Side-chain choices in a minibinder against YrrM

The target was YrrM, a putative O-methyltransferase from the Terrabacteria group. Its binding site was built mostly from loops and helices, with a tryptophan and a leucine set among many acidic side chains.

Target sequence: MSHLDSLLAELEVTADAYWNISRENAVLLSSLLKAMGARRVLEVGTSNGYSTLWFAEAVAANGGEVVTLEFDPGRAALARENFERAGLAATITLIEGDACQTLKTLTGSAPFDFVFLDAEKPEYAEYLRLAVPLTRTNGLIIGDDTISLAAQMPEYLALAFAHPELESVAVPIDDGIVLSRKKG

Starting binder, 94 residues: GNAEEIFRLLRRLPPTYEIAIYKGAQYVAAGNFERAFFFLQRSFEKTKRAERRQARANARGETEESRERLEYRRRVRLILARILELLRALIAAQ

All structures and binding outcomes described here were computed, with no experimental measurements behind them. Each design was made from the best one so far, called the baseline, and compared with it.

The first design carried I19Y in the binder's second helix, where Ile19 had rested against target Arg75. It was predicted to be a better binder and became the baseline. Tyr19 hydrogen-bonded to Arg75 and also reached target Trp19 and Asp72, suggesting that the larger ring covered surface that isoleucine had left open.

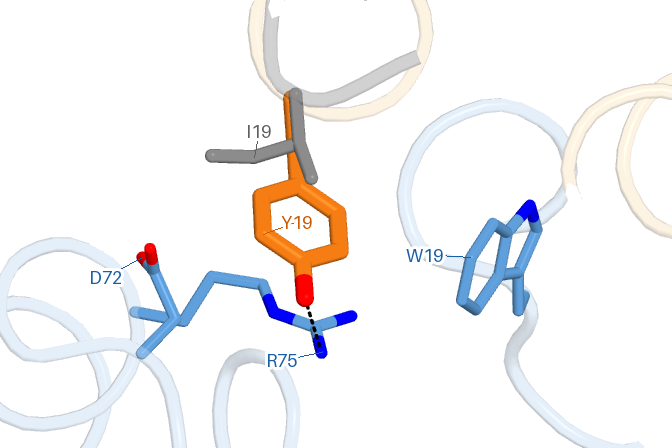
I19Y beside target Trp19, Asp72 and Arg75, with the old side chain in gray, the new one in orange and target residues in blue. Only one of the repeated predictions is pictured each time, with dashes for its possible hydrogen bonds; only those that persist from model to model count as bonds in the text.

Y17I altered a binder loop, where Tyr17 hydrogen-bonded to target Asp16 and lay against Ala17. In the modelled complex, the variant bound far less favorably than the baseline. It had no reliable placement on the target, perhaps because isoleucine offered neither the reach of the ring nor its hydroxyl.

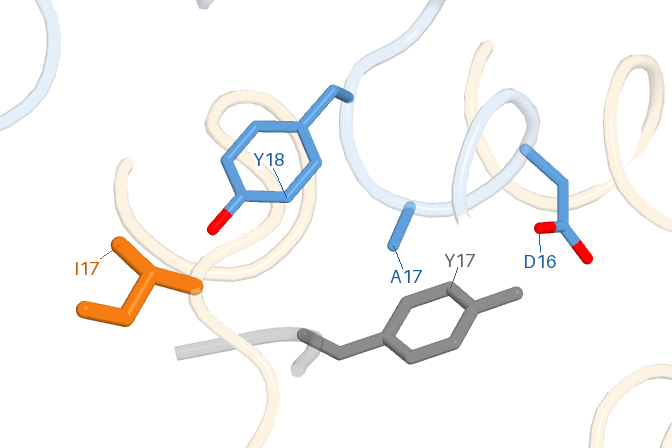
Y17I laid onto the baseline pose, near target Asp16, Ala17 and Tyr18.

The next design paired Y17Q with Y19I, replacing both the tyrosine at target Asp16 and the one spanning Trp19, Asp72 and Arg75. Predicted binding was far worse than that of the baseline, and no dependable pose emerged. Since Y19I merely restored the starting residue, Gln17 was the likelier cause of so large a loss.

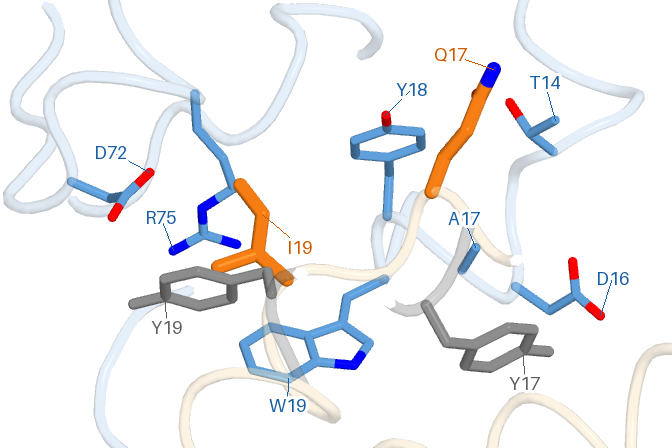
Y17Q and Y19I laid onto the baseline pose, with target residues including Asp16, Ala17, Trp19 and Arg75.

E45A shortened a residue in the binder's third helix that lay against target Ser148 and Leu149. The variant showed poorer computed binding. Ala45 only grazed those residues, and binder Arg49 no longer packed against target Asp175. A methyl group was probably too small to cover this patch.

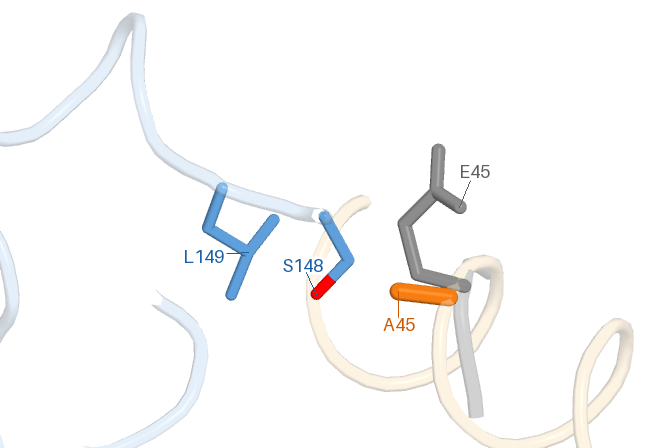
E45A beside target Ser148 and Leu149.

Y17F removed the hydroxyl from the tyrosine bonded to target Asp16, while T47I, in the third helix, replaced a threonine that just brushed the same aspartate. The prediction was a far worse binder, with no trustworthy pose. Either the lost hydrogen bond or the added bulk at position 47 could have been responsible.

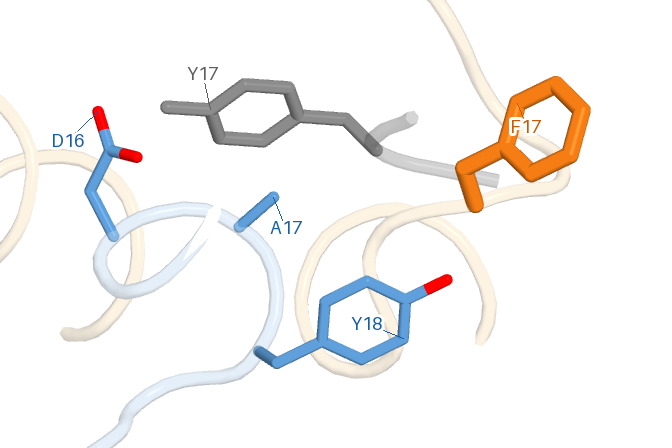
Y17F laid onto the baseline pose, near target Asp16, Ala17 and Tyr18.

Y19D and R42L came together. Binder Tyr19 had covered target Trp19, Asp72 and Arg75, while Arg42, in the third helix, touched Trp19, Lys121 and Leu149, bonded to the backbone of Asp118 and Ala119, and formed salt bridges with Asp118 and Asp145. The modelled grip on the target loosened greatly. No clear pose remained, and the effects of the two mutations could not be separated.

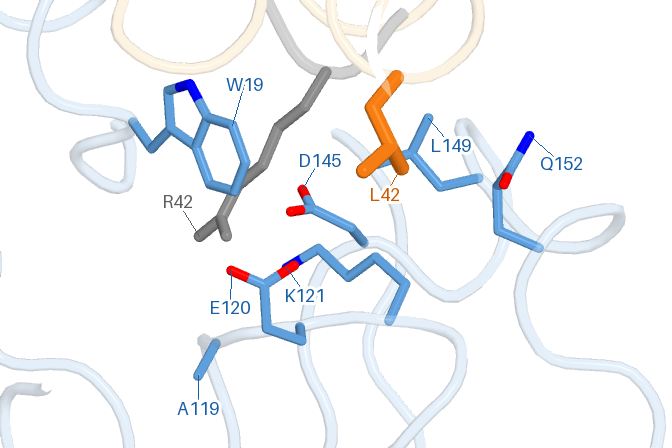
R42L among target residues including Trp19, Lys121, Asp145 and Leu149.

E45V replaced the glutamate lying against target Ser148 and Leu149. This design was predicted to be a far better binder and became the baseline. Val45 kept both contacts, although binder Arg49 lost its packing against target Asp175. Valine probably suited the leucine by offering more nonpolar surface than alanine without the cost of partly burying a charge.

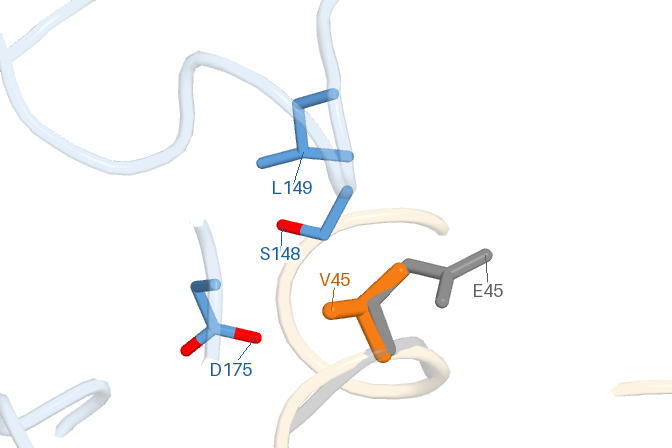
E45V beside target Ser148, Leu149 and Asp175.

Y22R changed a second-helix residue with no lasting target contact, and R73F changed a fourth-helix arginine that formed a salt bridge with target Asp16 and bonded to the backbone of Val13. In the computed complex, the variant bound more favorably than the baseline, and both mutations were carried forward. Arg22 formed a salt bridge with target Asp72, and Phe73 lay against Asp16. Elsewhere, binder Phe39 gained contact with target Glu120, while binder Ala50 lost contact with Asp16. The new charge pair may have helped, but neither mutation was tested alone.

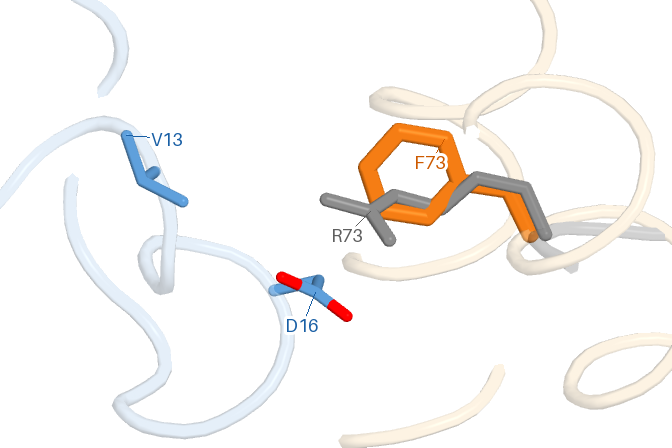
R73F beside target Val13 and Asp16.

Y17N put a small amide in place of the ring that met target Asp16 and Ala17. Binding was expected to be far worse than that of the baseline, and the binder could not be placed with confidence. Asparagine can form hydrogen bonds, but it was probably too short to stand in for tyrosine.

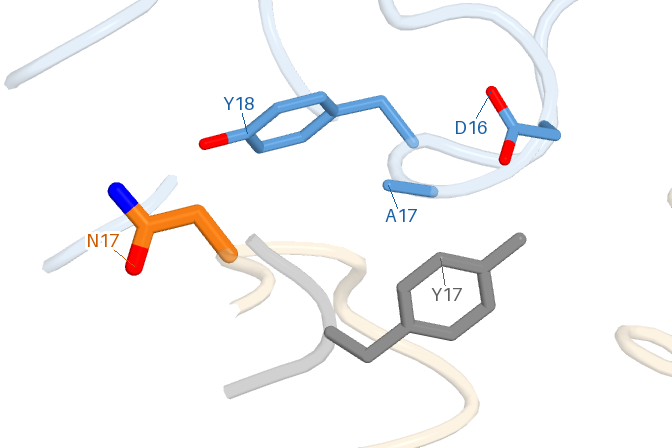
Y17N laid onto the baseline pose, near target Asp16, Ala17 and Tyr18.

R42E reversed the charge of the arginine that paired with target Asp118 and Asp145 and lay close to Lys121. The variant showed essentially unchanged predicted binding, so the baseline kept Arg42. Glu42 still touched target Trp19 and Leu149 and now paired with Lys121, but it sat near both aspartates, and binder Arg49 stopped packing against target Asp174. In this pocket of mixed charge, either residue apparently met both attraction and repulsion.

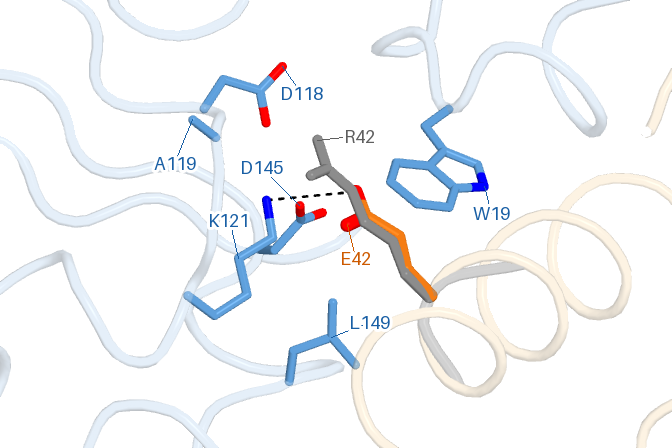
R42E among target Trp19, Asp118, Ala119, Lys121, Asp145 and Leu149.

R49I removed a third-helix arginine that formed salt bridges with target Asp174 and Asp175, touched Ser22 and bonded to the backbone of Asn20. The computed result was a far worse binder. Ile49 only rested against Asp175, which suggested that this acidic loop needed a long, positively charged partner.

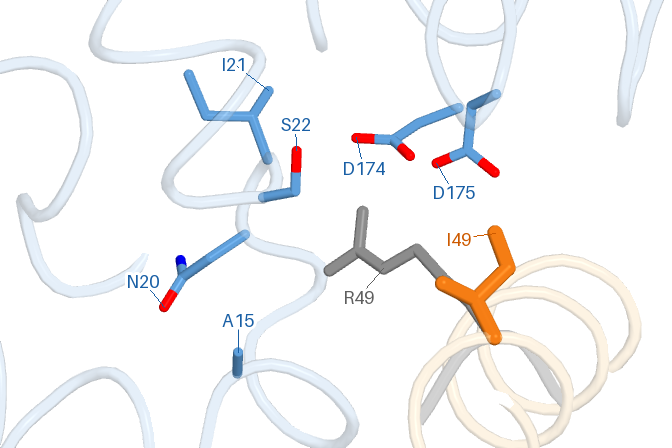
R49I among target residues including Asn20, Ser22, Asp174 and Asp175.

A20N enlarged a second-helix alanine that made only glancing contact with target Trp19. The predicted grip weakened sharply, leaving no reliable pose. The contacts did not explain why, although there may have been little room for a larger, polar side chain.

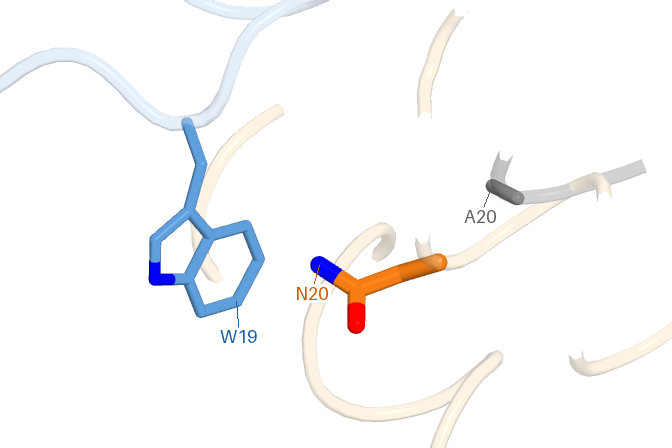
A20N beside target Trp19.

Y19E and V45Q replaced the binder's ring at target Trp19, Asp72 and Arg75 and its valine at Ser148 and Leu149. This design was predicted to be a far worse binder, and its placement was uncertain. Flexible polar side chains may have packed poorly at both patches, but the share of each was unknown.

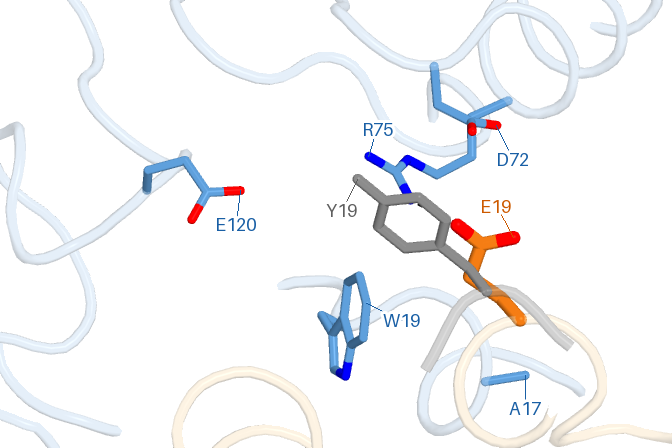
Y19E among target residues including Trp19, Asp72 and Arg75.

R53F changed a third-helix arginine that by then only skimmed target Ser22 and Glu24, and F73Y added a hydroxyl to the ring against Asp16. As modelled, the variant bound far less favorably than the baseline and had no convincing pose. These modest contacts did not explain the loss or show which mutation caused it.

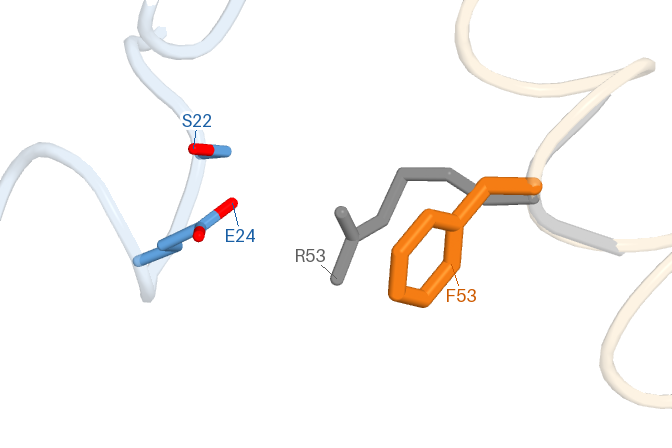
R53F laid onto the baseline pose, near target Ser22 and Glu24.

F39L replaced a third-helix ring that touched target Trp19 and Glu120. Predicted binding was better than that of the baseline, and the mutation was kept. Leu39 retained the contact with Trp19 and gave up the one with Glu120. The smaller side chain may have fitted the tryptophan without pressing nonpolar surface against a carboxylate.

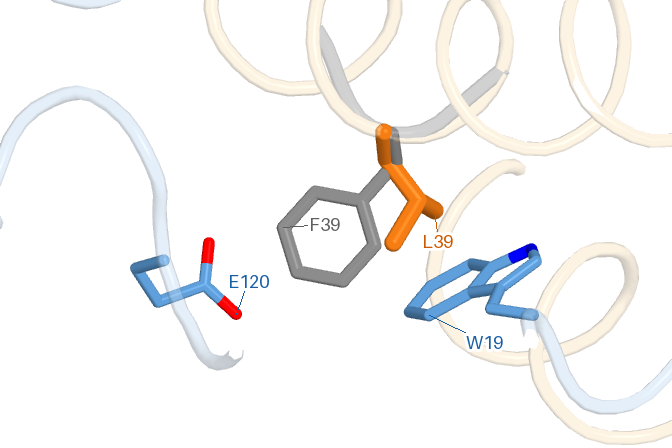
F39L beside target Trp19 and Glu120.

Y17E introduced an acid where the loop tyrosine bonded to target Asp16 and lay against Ala17. The variant showed far poorer computed binding. Glu17 still touched Ala17 but lost the hydrogen bond and placed a negative charge beside Asp16, which probably repelled it. Binder Arg53 also lost a salt bridge to target Glu24, and binder Arg69 a hydrogen bond to the backbone of target Val13.

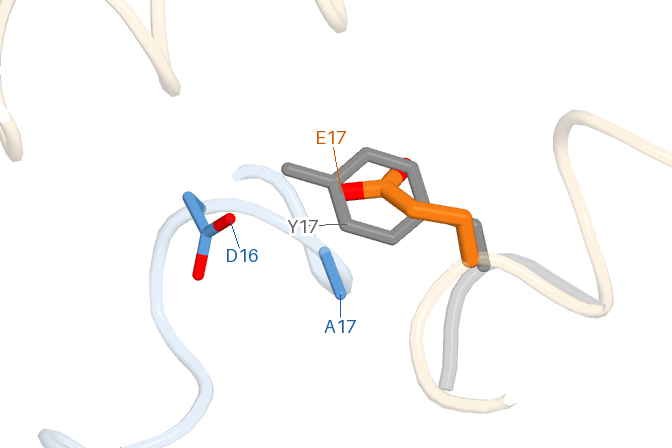
Y17E beside target Asp16 and Ala17.

The best design overall carried I19Y, Y22R, F39L, E45V and R73F. It was predicted to bind far better than the starting design, with a confidently modelled interface.

Final sequence: GNAEEIFRLLRRLPPTYEYAIRKGAQYVAAGNFERAFFLLQRSFVKTKRAERRQARANARGETEESRERLEYFRRVRLILARILELLRALIAAQ

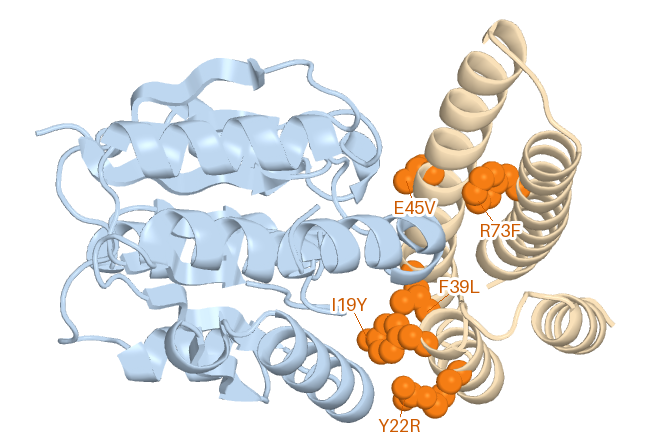
The final complex, with the target in pale blue, the binder in pale orange and the side chains that differ from the start as orange spheres.

Against this target, the predictions favored tyrosine at binder position 17, facing target Asp16 and Ala17, and at position 19, spanning Trp19, Asp72 and Arg75. They favored compact nonpolar side chains in the third helix, with Val45 against target Leu149 and Leu39 against target Trp19, and an arginine at position 49 for the acidic loop holding Asp174 and Asp175. Binder Arg22 and Phe73 were favored as a pair, while position 42 accepted either arginine or glutamate. Binder Phe38, Gln41, Ser43 and Lys46 also contributed contacts but were never varied.

The predictions argued against replacing Tyr17, shrinking position 45 to alanine, exchanging Arg49 for isoleucine or enlarging Ala20 to asparagine. Acids at position 19 and the combination of R53F with F73Y were also disfavored, although that evidence came only from paired mutations.